# Mutating a minibinder against a Herbidospora polyketide cyclase

The binder covers a stretch of β-sheet on a polyketide cyclase from Herbidospora, together with helical segments beside it. This surface mixes small hydrophobic side chains and exposed backbone with charged and polar groups.

Target sequence: MTSTTDNAVVAVSRRIKAPAEDIFRILADPRRHPDLDGSGMLRGCVRDAAVSGVGDVFVMRMHYERYGDYEMNNHVVEFEPDRRIGWEPRPGRGHPDATEPGTAWGHRWIFDLRPDGAGATAVTEIFDGSRMPEDKRAEVDSGRAWWQTQMASTLERLAALCIAR

Starting binder, 76 residues: SQDFSRAKTLVLLLATATTPEKAEKLMERIRDLLKKIGMTLDEFEKKAKKEGVGDFDFFDPNSPVFIELRAFIKKQ

Co-folded model of the target and the binder:
Amino acid sequence: MTSTTDNAVVAVSRRIKAPAEDIFRILADPRRHPDLDGSGMLRGCVRDAAVSGVGDVFVMRMHYERYGDYEMNNHVVEFEPDRRIGWEPRPGRGHPDATEPGTAWGHRWIFDLRPDGAGATAVTEIFDGSRMPEDKRAEVDSGRAWWQTQMASTLERLAALCIAR
Amino acid sequence: SQDFSRAKTLVLLLATATTPEKAEKLMERIRDLLKKIGMTLDEFEKKAKKEGVGDFDFFDPNSPVFIELRAFIKKQ
């Protein structure tokens, strides 16, 4: 039933005055991800290498009041240079769900980049929760406005990084 | 409403669709949601632009995706 899974998909879009190549370079560099995060949960990355393709895993150091320090293993599931990148977060070292089979939410983060003339790019950020358990999908749907606000903030921060040199 | 918010997301997903099959399915779902809430595509665009400052800059009536969606809805 694809209609009920749509309830857990949220997308926002922003026109960023930067070439797709510059934007993609930031998104493909996990060292830059804490700069995009307004929550304060992303503290850094375990590796300094840029993502290079589907199947790569980048590990982020995290902090959340209830969990303490932990890691998230982000599995790259979409990678089209300068056009599209996506990953599926999975609980990692120190996360309470890392030892429980089938506890991953199954959600994906996807960024789609489309050139929009005059050195600008239309950037769409997608939270794809369509594969999550029903209770998690309902939680996302009930909080859609909050999700849209957080995701729009990420795109605002991304735009700011493109002009900071 | 939640249906209006879902329709906004589906239009953004349509703009990112990579195959005609995905695009057609998204257009069907958008059509059905607009019918459910009693809203024309023009009314939807105007409301989305007013409520989502910046979030819906792609509701240009001349954009290829919006032209295709409008044509799809008129065939119904």

At the outset, the binder's first helix lies across target V9 to S13, reaching D141 and R144 at one end and D112 and R114 at the other. Its second helix and a loop add peripheral contacts.

All structures and effects here are computed, by comparing predicted interfaces, and none is measured. Each candidate is made from and compared with the reference, the best design so far. Mutations always refer to the binder.

Candidate 1. A15V with T16Q is expected to reduce affinity greatly. In the reference's first helix, A15 only grazes target R114, while T16 rests on target D112 and T124 and makes a backbone hydrogen bond to R114. Both replacements are larger and may crowd the sheet, but the variant has no reliable pose, and their effects cannot be separated.

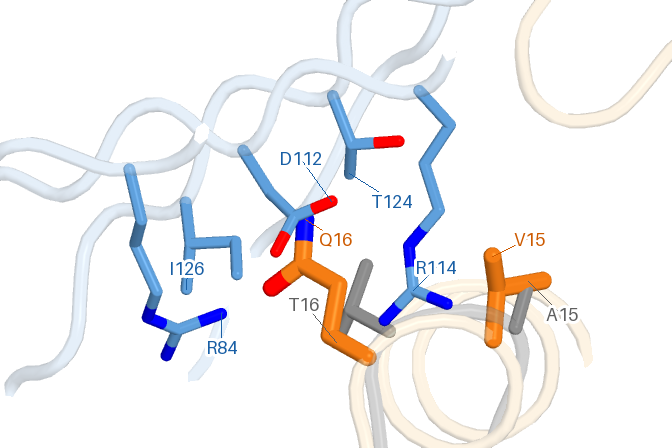
A15V and T16Q overlaid on the earlier pose near target D112, R114 and T124, with old side chains gray, new ones orange and target residues blue. Here and below, any dashes link polar atoms that lie close in one sampled model; only those that persist from model to model count as bonds in the text.

Candidate 2. The calculation strongly disfavors F58K. This loop phenylalanine lies against target S13 and A122, and with lysine the complex cannot be placed confidently. A flexible, charged chain is probably a poor substitute for a ring covering these small residues.

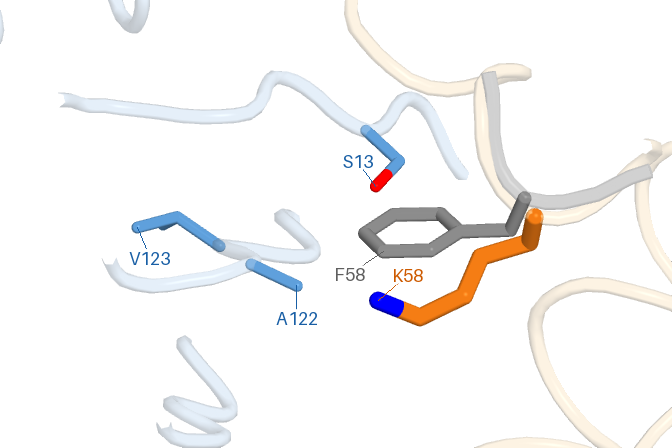
F58K overlaid on the earlier pose beside target S13 and A122.

Candidate 3. L13F brings a large drop in expected affinity. The leucine, in the first helix, sits on target V9 and I126, and the variant yields no trustworthy pose. Phenylalanine is also hydrophobic, so its size and rigid shape are the likelier problem.

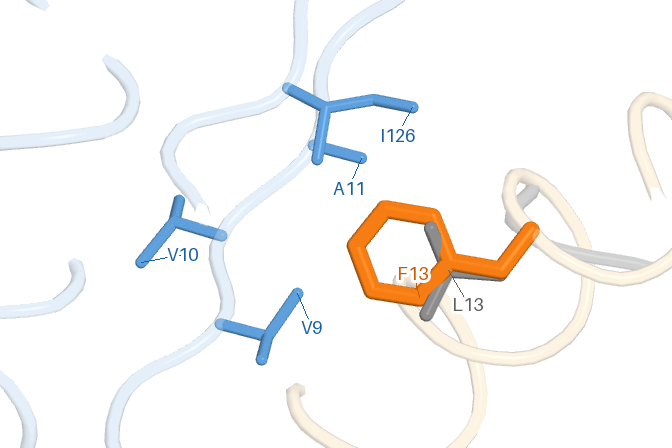
L13F overlaid on the earlier pose near target V9 and I126.

Candidate 4. R6F is disfavored by the calculation. Early in the first helix, the arginine hydrogen-bonds to target N7 and forms a salt bridge with target D141. Phenylalanine can do neither, which may explain why no dependable pose emerges.

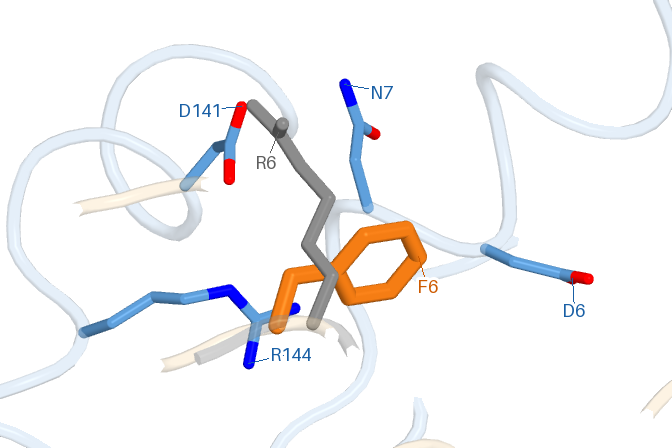
R6F with target D6, N7, D141 and R144.

Candidate 5. K8Q is expected to enhance affinity. The first-helix lysine hardly reaches target Q148, whereas glutamine hydrogen-bonds to it, plausibly because amides pair well as both donors and acceptors. The binder's loop also engages: V53 meets target Q148, and D55 pairs its backbone with that of target S13. Although binder R6 now lies near the like charge of target R144, this candidate becomes the reference.

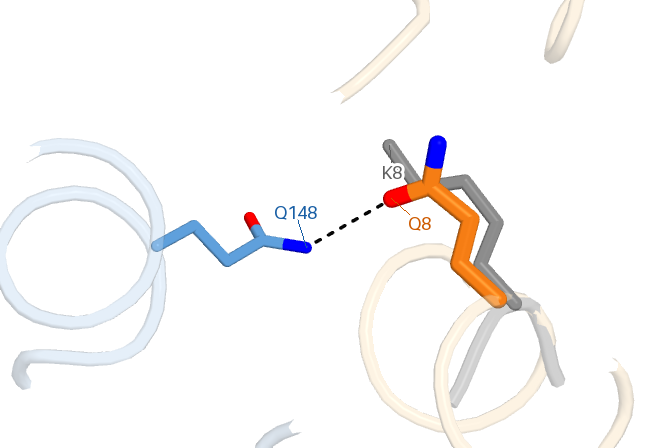
K8Q beside target Q148.

Candidate 6. L12I with F56L leaves expected affinity about the same. In the first helix, isoleucine keeps the leucine's contacts with target A11 and V12 but loses S13. In the loop, leucine touches target S13 as phenylalanine did, and binder L13 gains contact with target A11. These conservative swaps seem tolerated together, but neither is kept.

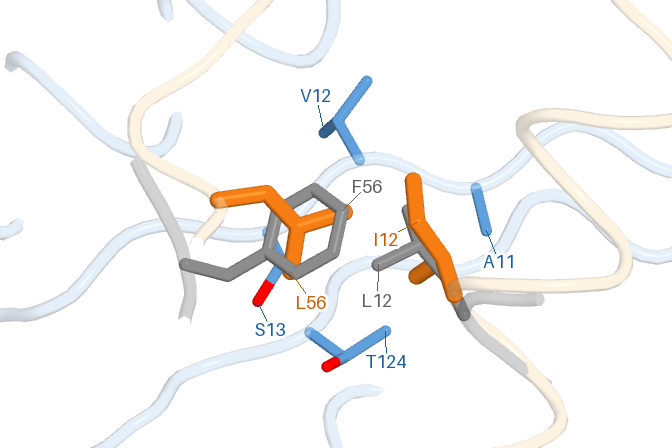
L12I and F56L with target A11, V12 and S13.

Candidate 7. The calculation favors T16V with G54I. Valine is shaped like threonine but lacks its hydroxyl. It stays on target D112, gives up T124, and restores the backbone hydrogen bond to R114 that the reference had lost. Loop residue 54 only brushes target S13 before and after, yet backbone pairing with S13 shifts from binder D55 to V53, with D55 still hydrogen-bonded there. Either mutation could be responsible, and both enter the reference.

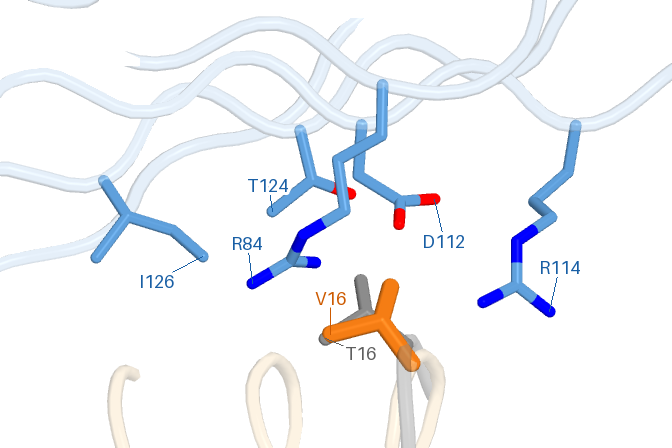
T16V near target D112, R114 and T124.

Candidate 8. S5Q makes little difference to predicted affinity. The first-helix serine hydrogen-bonds to target R144 and Q148, while glutamine simply lies against both. The added packing may offset the lost bonds. S5 stays.

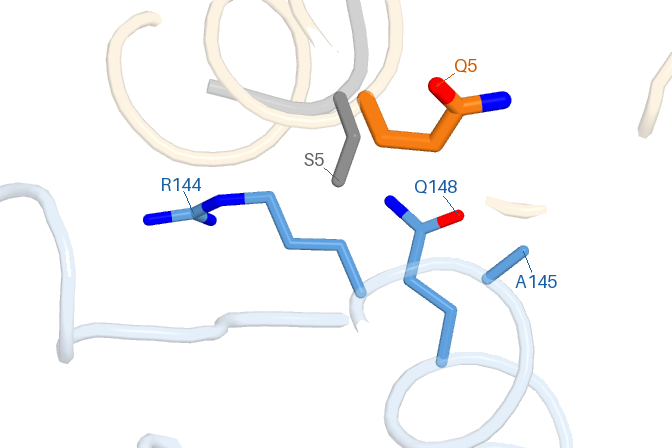
S5Q beside target R144 and Q148.

Candidate 9. Together, R6Y and D55S are expected to reduce affinity. Tyrosine hydrogen-bonds to target D6 instead of N7 and cannot keep the salt bridge with D141. In the loop, serine holds target S13 but loses the aspartate's contacts with R14 and R15. Binder Q8 also releases target Q148. With losses at both sites, neither mutation can be singled out.

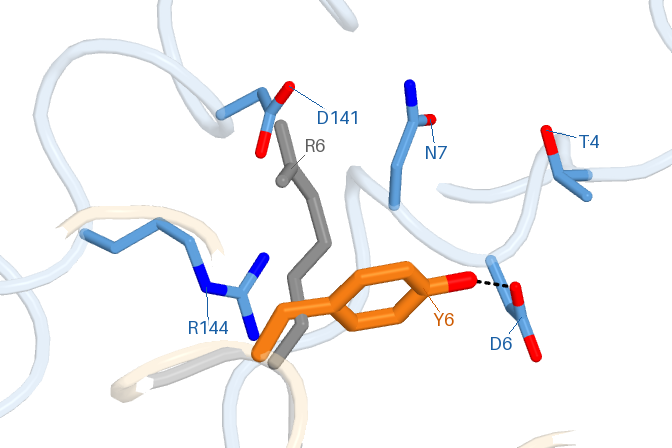
R6Y among target D6, N7, D141 and R144.

Candidate 10. V16A with D55N is disfavored by the calculation. Alanine preserves the valine's contacts with target D112 and R114. Asparagine still touches target R14 but loses the aspartate's hydrogen bonds to S13 and R15. This points toward the loop, where a negative charge may suit the nearby arginines, though the smaller residue 16 could also contribute.

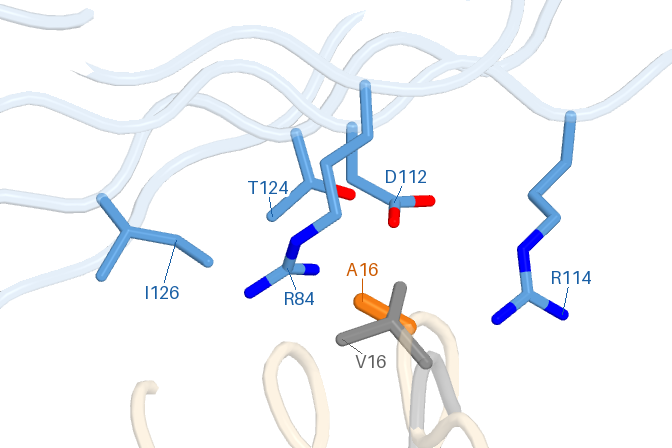
V16A near target D112 and R114.

Candidate 11. F56L, now alone, is roughly neutral in the calculation. The reference's phenylalanine rests on target S13 and A122, while leucine makes no lasting contact. The ring's packing apparently adds little, and the reference is unchanged.

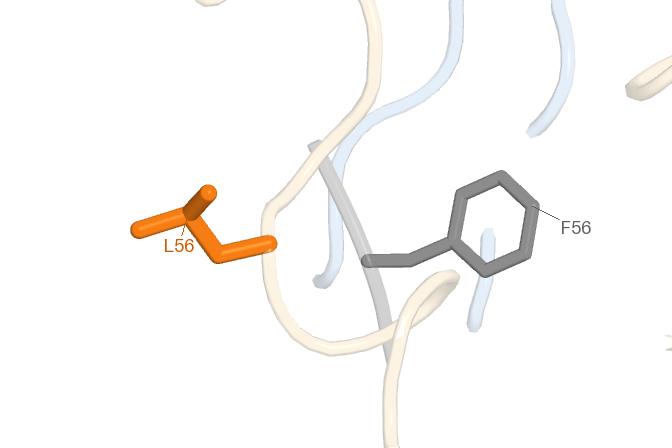
F56L with the old binder overlaid on the new pose and no target residue close enough to draw.

Candidate 12. Expected affinity falls sharply for R6L with L13Y. Leucine still touches target N7 and R144 but loses the bond to N7 and the salt bridge with D141. Tyrosine remains on target V9 and I126 and adds a hydrogen bond to D128. Meanwhile, binder S5 and Q8 lose their bonds to target R144 and Q148. Both mutations echo earlier single changes that fared poorly, so both may cost something.

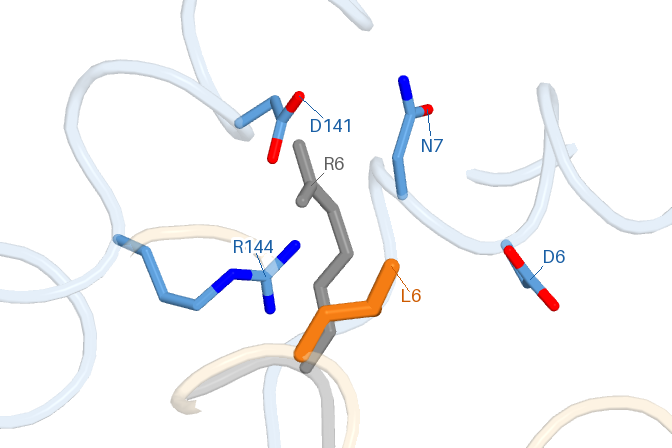
R6L with target N7, D141 and R144.

Candidate 13. L12Y is strongly disfavored by the calculation. Tyrosine touches target A11, V12 and S13 just as leucine does, but neighboring contacts suffer. Binder S5 loses its backbone bond to target R144, and binder R29 and V53 no longer pack against target D6 and V12, respectively. The larger ring probably disturbs how the binder sits on the sheet.

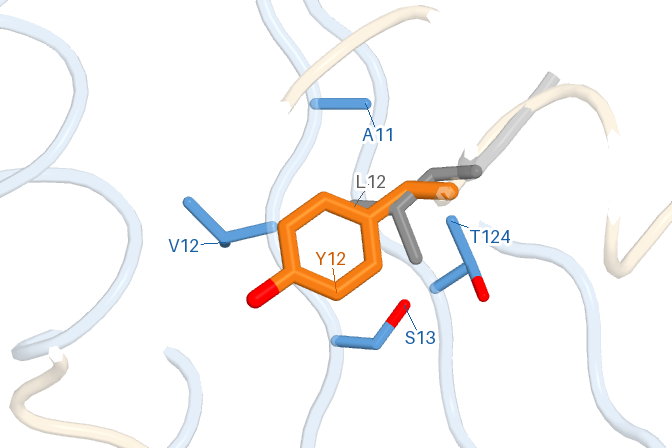
L12Y over target A11, V12 and S13.

Candidate 14. Q2W with L12Y is expected to reduce affinity substantially. Near the start of the first helix, tryptophan lies against target S142, R144 and A145, where glutamine made only glancing contact. Tyrosine leaves target A11 to S13 for D112, T124 and I126, hydrogen-bonding to R84 and D112. Binder Q8 and T9 lose contact with target Q148 and V10, respectively. New contacts evidently need not compensate for displaced ones.

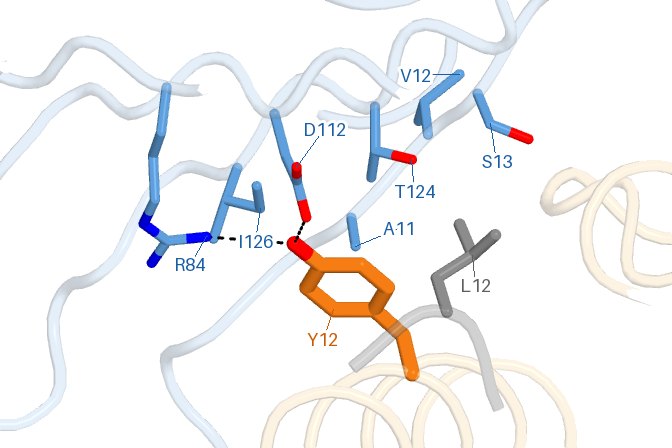
L12Y with target A11 to S13, R84, D112, T124 and I126.

Candidate 15. L26Y with F56P is expected to enhance affinity. Residue 26, in the second helix, has no stable target contact before or after, and proline gives up the phenylalanine's packing on target S13 and A122. Nearby, binder D55 now packs against S13, and binder D57 forms a salt bridge with target R15. Proline may stiffen the loop in a useful shape, but an indirect effect of tyrosine cannot be excluded. Both are carried forward.

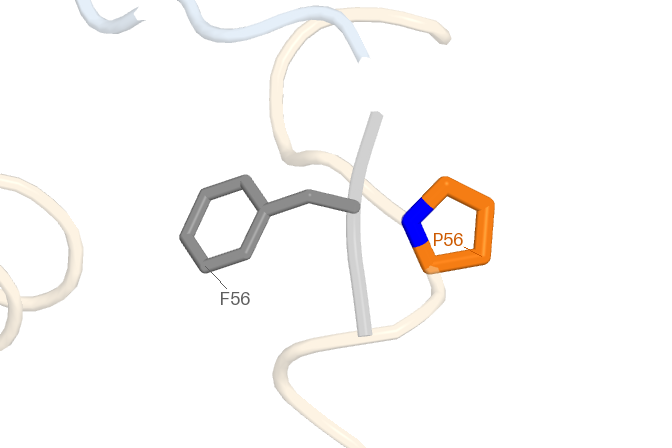
F56P with the old binder overlaid on the new pose and no target residue within drawing range.

Candidate 16. The calculation heavily disfavors L12N with I54Q. Asparagine stays over target A11 and V12 and hydrogen-bonds to S13 and the A11 backbone, while glutamine, like isoleucine, only skims the target. Binder S5 loses its backbone bond to target R144, and binder R6 and L13 stop packing on target N7 and V9, respectively. Burying an amide in place of leucine may cost more than its bonds repay, though I54Q is not tested alone.

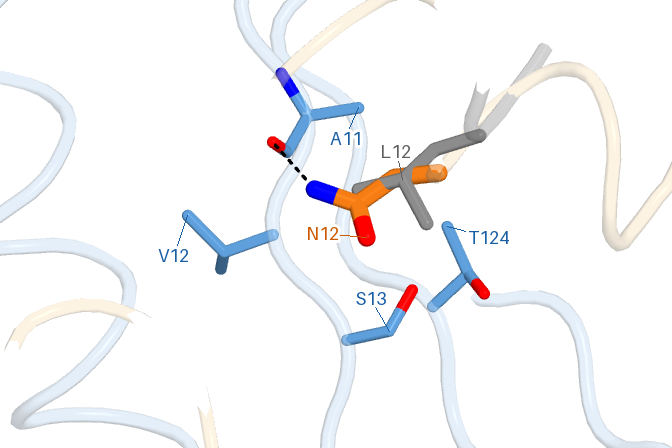
L12N over target A11, V12 and S13.

The best design overall is candidate 15, carrying K8Q, T16V, L26Y, G54I and F56P. Its interface is modelled with confidence, and it is expected to bind far better than the starting design.

Final sequence: SQDFSRAQTLVLLLAVATTPEKAEKYMERIRDLLKKIGMTLDEFEKKAKKEGVIDPDFFDPNSPVFIELRAFIKKQ

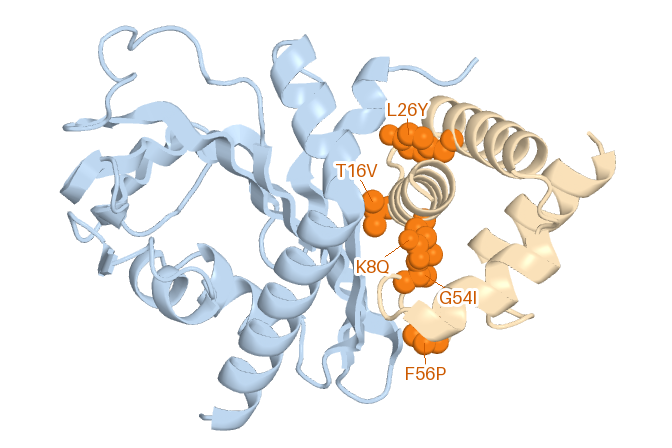
The final complex, with the target pale blue, the binder pale orange and side chains that differ from the start as orange spheres.

The predictions favor a first helix with a compact aliphatic center: binder L12 over target A11 to S13, L13 over V9 and I126, and V16 against D112 and R114, with T9 alongside on V9 and V10. At the helix's polar end, they favor arginine at binder position 6 for target N7 and D141, and glutamine at 8 for target Q148. Position 5 accepts serine or glutamine.

In the loop, the favored design pairs the backbone of binder V53 with target S13 and places D55 and D57 by target R15, despite the like charge of target D116. Position 56 needs no aromatic ring. The calculations argue against aromatics at binder positions 12 and 13, loss of R6, and lysine at 58. Less certainly, since these changes come only in pairs, they also discourage asparagine at 12, enlarging residues 15 and 16 together, and replacing D55.